Nanobody variants against a STAS/SEC14 domain-containing protein

The starting design was this nanobody: EVQLVESGGGLVQAGGSLRLSCAASGFPVGLYLLGWYRQAPGKQRVVVASIDLFGDTKYPDSVKGRFTISRDNAKNTVYLQMNSLKPEDTAVYYCAKINPFDSSVDHWGQGTQVTVSS

Its target was a STAS/SEC14 domain-containing protein from Flavobacteriales: MKYKFYKDIIETTGTIILGVMPEEEKINVLFRFGDSGWTPQKIQTLIEGVEHSKNKESDVSFDWQNEDVFFRSNKYGVFFVDLMKQRAGEKSKKQDLDLNHDEFIKFLQDFKKFVEENS

All structures and binding outcomes here were computed, not measured. Numbering is sequential along each chain, with no antibody scheme, and all mutations are in the binder.

In CDR1, Pro28 and Leu31 lay against the target helix bearing His52, while Tyr32 covered target Val60 and Phe62. In CDR2, Leu53 and Phe54 sat between that helix and the strand bearing target Trp64. In CDR3, Pro100 met target Asp63 and Phe101 met target Phe70. This design was the first baseline.

Lys97→Ile changed a CDR3 residue that only grazed target Val60. The prediction was that it greatly weakened binding. No reliable pose emerged, which so slight a contact did not explain.

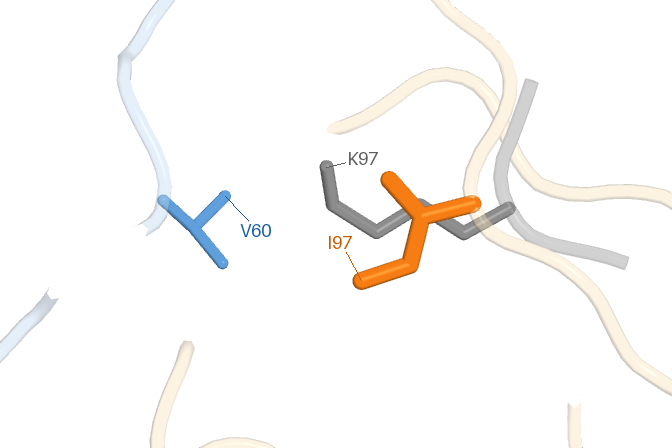
Lys97→Ile near target Val60, with the old side chain gray, the new one orange and target residues blue. Throughout, dashed lines are the polar contacts of just the one model drawn; a bond that most other predictions lack is treated as absent in the text.

Phe27→Met + Phe54→Tyr replaced one ring with no lasting target contact and another, Phe54, nestled among target Lys42, Thr45, Leu46 and Trp64. With both present, the binder's hold was expected to loosen. The nanobody docked differently, with Tyr54 against target Lys56 and Tyr76 and hydrogen-bonded to the Lys75 backbone. The hydroxyl may have suited the original pocket poorly, though the pair did not isolate it.

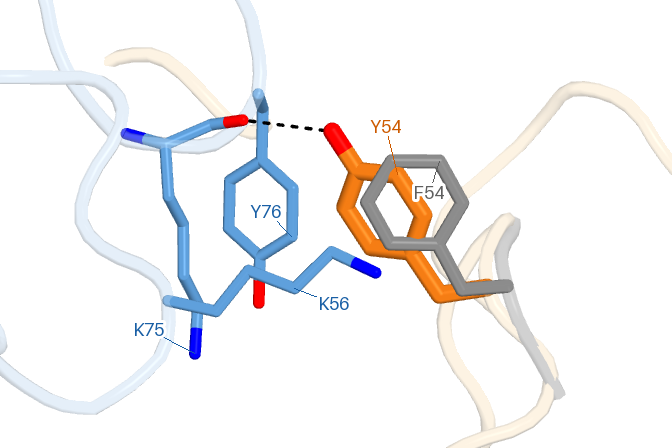
Phe54→Tyr with target Lys56, Lys75 and Tyr76, the old binder laid onto the new pose.

Phe54→His put a smaller ring in place of the one beside target Leu46 and Trp64. Following this mutation, predicted binding was sharply reduced. The mutant had no dependable placement, probably because histidine was too polar for this largely hydrophobic pocket.

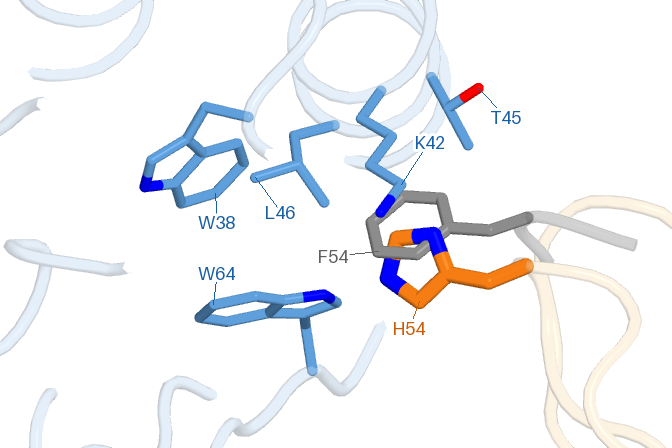
Phe54→His with target Trp38, Lys42, Thr45, Leu46 and Trp64.

Lys97→Asp reversed the charge near target Val60. My reading of the prediction was much weaker binding. The pose was again uncertain. Lys97 may have supported the CDR3 conformation or supplied useful charge toward an acidic target.

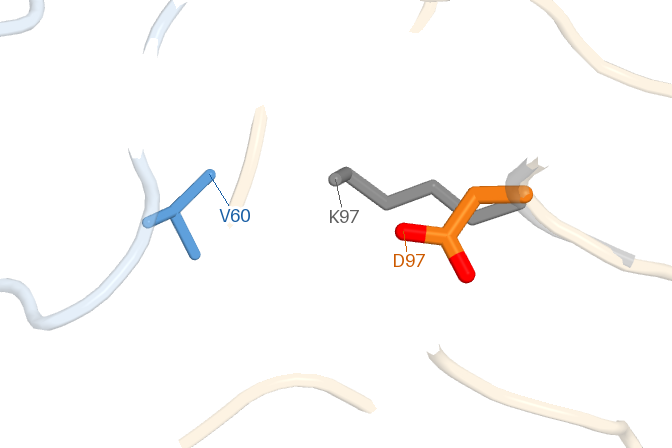
Lys97→Asp near target Val60, laid onto the baseline pose.

Phe101→Tyr added a hydroxyl to the ring resting on target Phe70. With tyrosine present, the modelled hold tightened, and this became the baseline. Tyr101 kept Phe70, reached target Leu83, and hydrogen-bonded to target Gln86 through its side chain and Gln65 through its backbone. The hydroxyl seemed to suit the polar rim of this hydrophobic patch.

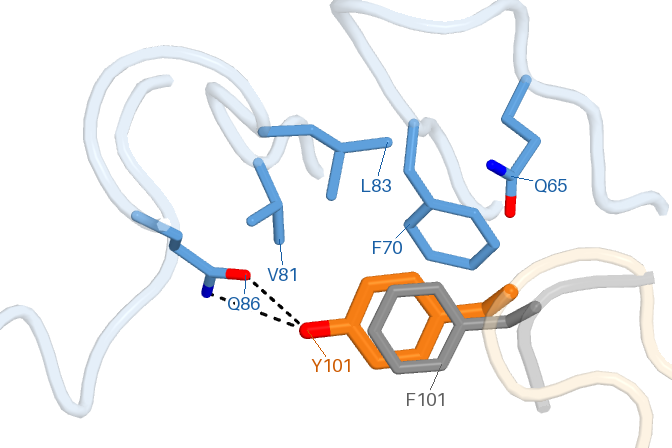
Phe101→Tyr with target Gln65, Phe70, Leu83 and Gln86.

Phe54→Asn exchanged the ring against target Leu46 and Trp64 for a short amide. Following the exchange, computed binding fell steeply. No convincing complex formed, consistent with a pocket that needed nonpolar bulk.

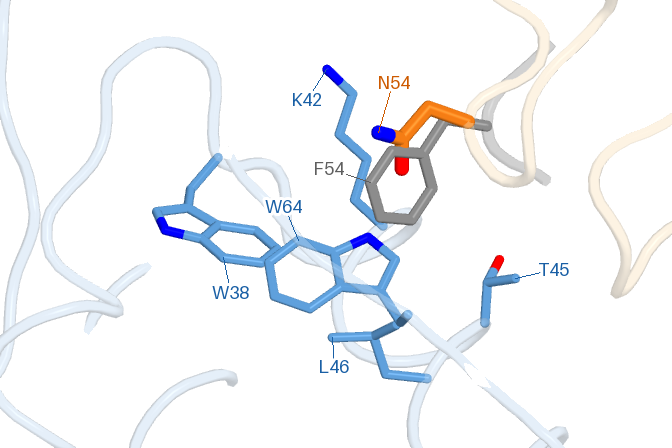
Phe54→Asn near target Leu46 and Trp64, laid onto the baseline pose.

Gly30→His added a side chain where CDR1 had only brushed target Thr45. The prediction was stronger binding, and the mutation was carried forward. His30 leaned on target Glu48 and hydrogen-bonded to it, apparently extending the interface along the helix.

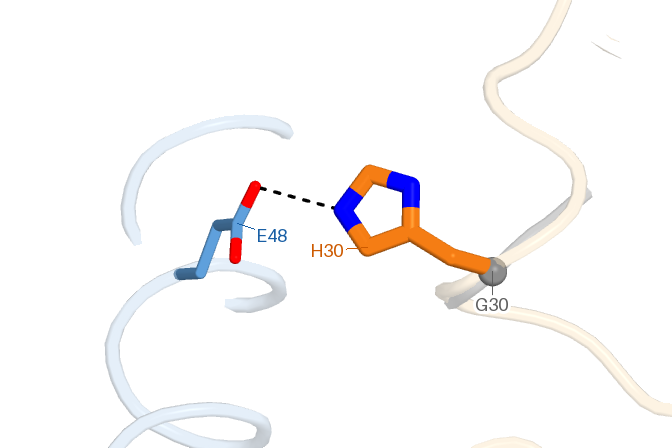
Gly30→His beside target Glu48.

Tyr32→Arg replaced a ring that lay on target Val60 and hydrogen-bonded to the Ser61 backbone. With arginine there, the hold was expected to loosen greatly. The hydrogen bond survived but the Val60 packing did not. A long, charged side chain probably fitted this surface poorly.

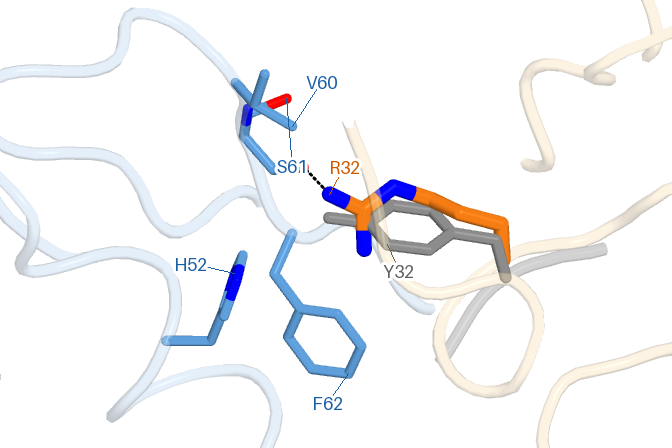
Tyr32→Arg with target His52, Val60, Ser61 and Phe62.

Pro28→Gln + Phe54→Gln altered the proline against target His52 and the ring beside target Trp64. Following both, predicted binding was greatly reduced. The mutant could not be placed reliably. Earlier polar replacements made position 54 the likelier cause, although Gln28 could have contributed.

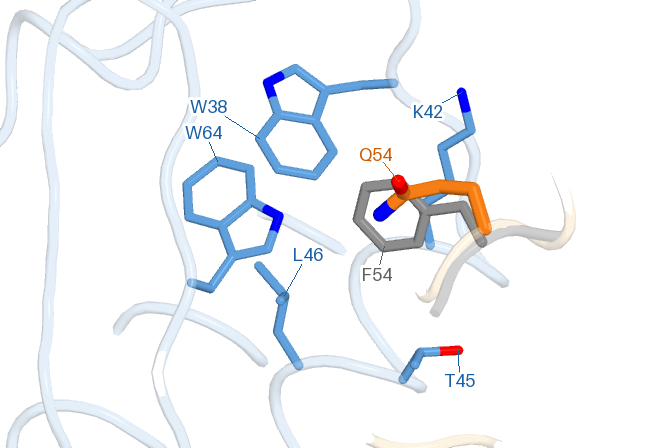
Phe54→Gln near target Leu46 and Trp64, laid onto the baseline pose.

Leu53→Tyr enlarged a CDR2 residue fitted against target Thr45, Phe62 and Trp64. I read the prediction as much weaker binding. Tyr53 kept both aromatic partners and bonded to the target Asp63 backbone, but left Thr45. Binder Pro100 gained target Gln65, while binder His30 stopped packing against Glu48. The larger ring may have nudged the nanobody off the helix.

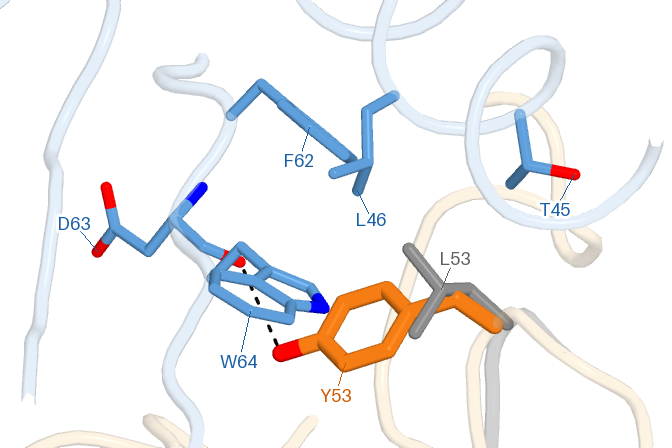
Leu53→Tyr with target Thr45, Phe62, Asp63 and Trp64.

Tyr32→Ile + Tyr101→Ser removed one ring from target Val60 and Ser61, and another from target Phe70 and Leu83. With this pair, the modelled hold loosened severely. Ile32 made no lasting contact, while Ser101 kept Phe70 and the backbone bond to target Gln65 but lost Leu83. Binder Phe27 settled against target His52, Val60 and Ser61, apparently without making up for the lost packing.

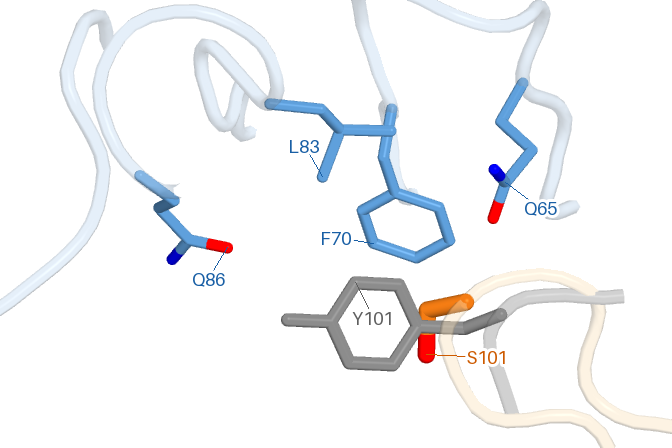
Tyr101→Ser with target Gln65, Phe70, Leu83 and Gln86.

Pro100→Val + Tyr101→Arg changed CDR3 where proline met target Asp63 and tyrosine met target Gln65, Phe70 and Leu83. Following these mutations, predicted binding was enhanced, and both entered the baseline. Val100 spanned target Asp63, Trp64 and Phe70, while Arg101 lay along target Phe70 and Val81. Broader nonpolar contact with the strands may have helped, but neither mutation could be credited alone.

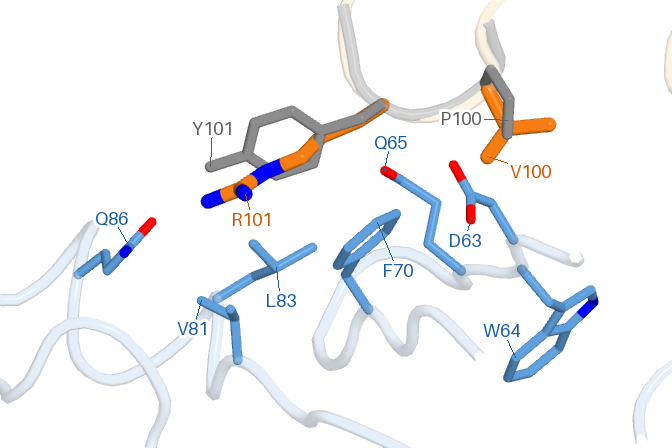
Pro100→Val + Tyr101→Arg with target Asp63, Trp64, Phe70 and Val81.

Phe54→Tyr + Arg101→Glu modified the ring beside target Leu46 and Trp64 and reversed the charge over target Phe70 and Val81. The prediction was weaker binding. Tyr54 hydrogen-bonded to Trp64 but lost Leu46, and Glu101 formed a salt bridge with target Arg72 but lost Val81. The new polar bonds seemingly did not repay the lost hydrophobic packing.

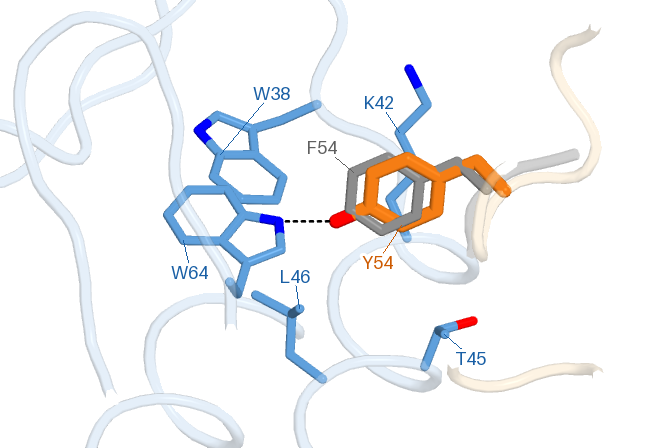
Phe54→Tyr with target Lys42, Thr45, Leu46 and Trp64.

Asn99→Ser shortened a CDR3 residue that skimmed target Arg72. With serine present, the hold was expected to stay about the same, so Asn99 remained. Ser99 had no consistent partner, suggesting the original contact mattered little.

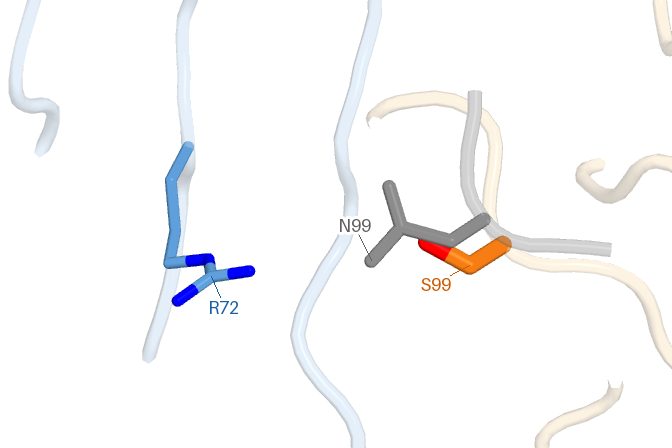
Asn99→Ser near target Arg72.

Arg101→His replaced the chain lying along target Phe70 and Val81. Following this swap, computed binding was essentially unaltered, and the baseline kept arginine. His101 retained Phe70 and gave up Val81 for a hydrogen bond to target Gln65, plausibly an even trade.

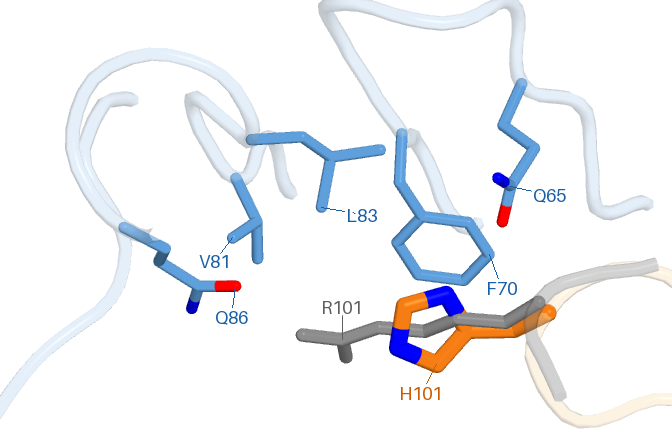
Arg101→His with target Gln65, Phe70 and Val81.

His30→Tyr + Tyr32→His changed the partner of target Glu48 and the ring covering target Val60, Ser61 and Phe62. My reading of the prediction was stronger binding, and both were carried forward. Tyr30 kept the Glu48 hydrogen bond, while His32 touched its neighbors only lightly. Binder Val100 gained target Gln65 and binder Arg101 bonded to target Gln86, while binder Phe54 lost target Thr45. The local contacts did not explain the gain, which may have come from a small shift favoring CDR3.

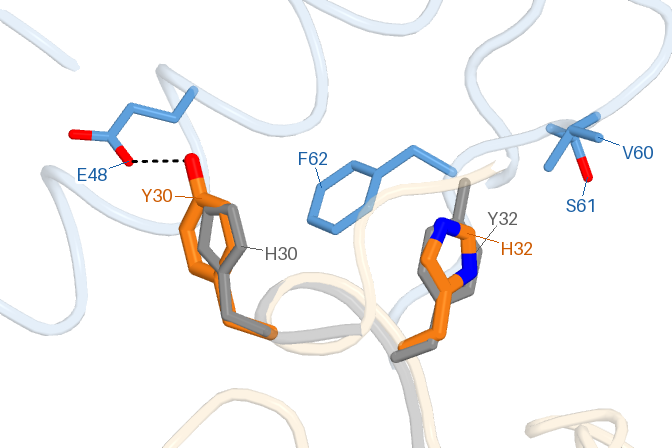
His30→Tyr + Tyr32→His with target Glu48, Val60, Ser61 and Phe62.

Phe27→Met, now alone, replaced a ring in glancing contact with target Val60. With methionine present, the modelled hold was about the same, and Phe27 stayed. Met27 touched Val60 just as lightly, suggesting a peripheral position.

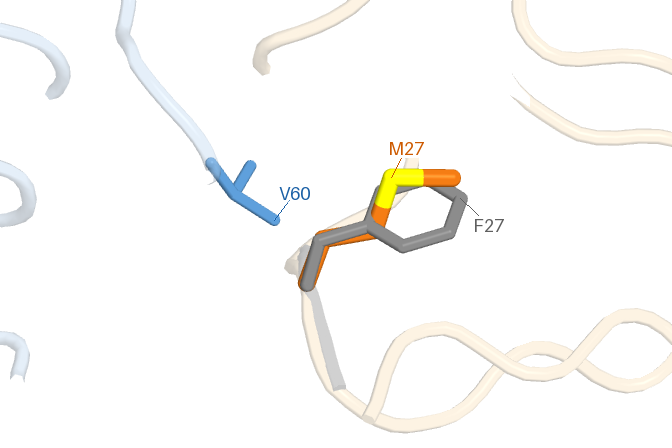
Phe27→Met near target Val60.

Leu53→Lys introduced a charge where leucine met target Thr45, Phe62 and Trp64. Following this mutation, predicted binding was drastically reduced. No trustworthy pose remained, probably because burying an unpaired charge there was costly.

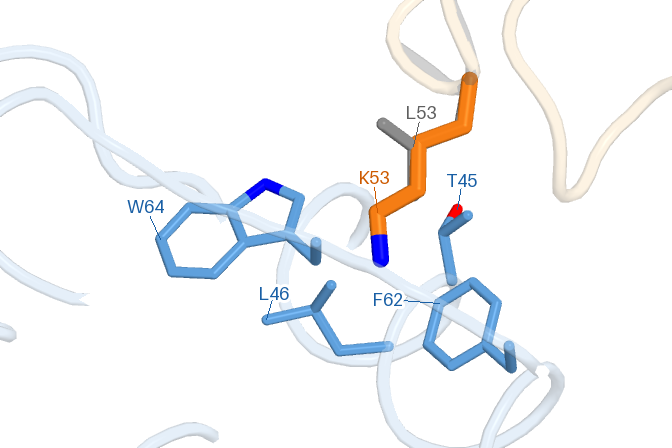
Leu53→Lys with target Thr45, Phe62 and Trp64, laid onto the baseline pose.

The best design overall differed from the start by Gly30→Tyr + Tyr32→His + Pro100→Val + Phe101→Arg. Its interface was confidently modelled, and its predicted binding was far better than the start's.

Its sequence was: EVQLVESGGGLVQAGGSLRLSCAASGFPVYLHLLGWYRQAPGKQRVVVASIDLFGDTKYPDSVKGRFTISRDNAKNTVYLQMNSLKPEDTAVYYCAKINVRDSSVDHWGQGTQVTVSS

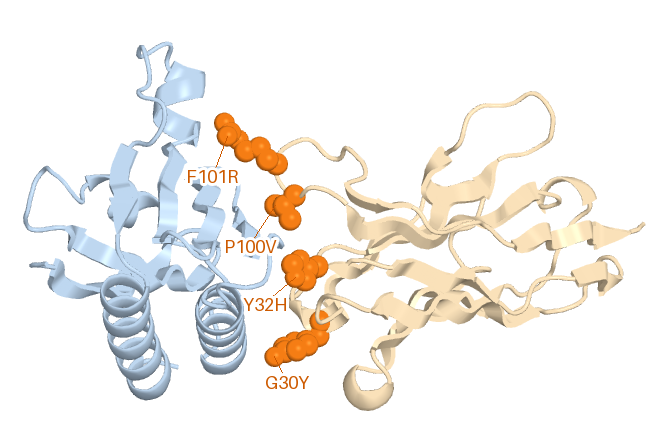
The final complex, with the target pale blue, the binder pale orange and side chains differing from the start as orange spheres.

The predictions favored a hydrophobic core between the target's helix and strand: binder Leu31 against target His52 and Phe62, Leu53 against Phe62 and Trp64, and Phe54 against Leu46 and Trp64, although Leu31 was never varied. Around it they favored a hydrogen-bond donor at binder position 30 for target Glu48, and valine at 100 alongside arginine or histidine at 101 to cover the strands around target Phe70. Position 32 carried a ring in every baseline, either tyrosine or, together with Tyr30, histidine. Positions 27 and 99 tolerated the mild changes tried.

The predictions disfavored added polarity at binder position 54, extra bulk or charge at 53, arginine at 32, and replacement of Lys97 despite its slight contact. New hydrogen bonds and salt bridges did not rescue mutants that disturbed the hydrophobic core.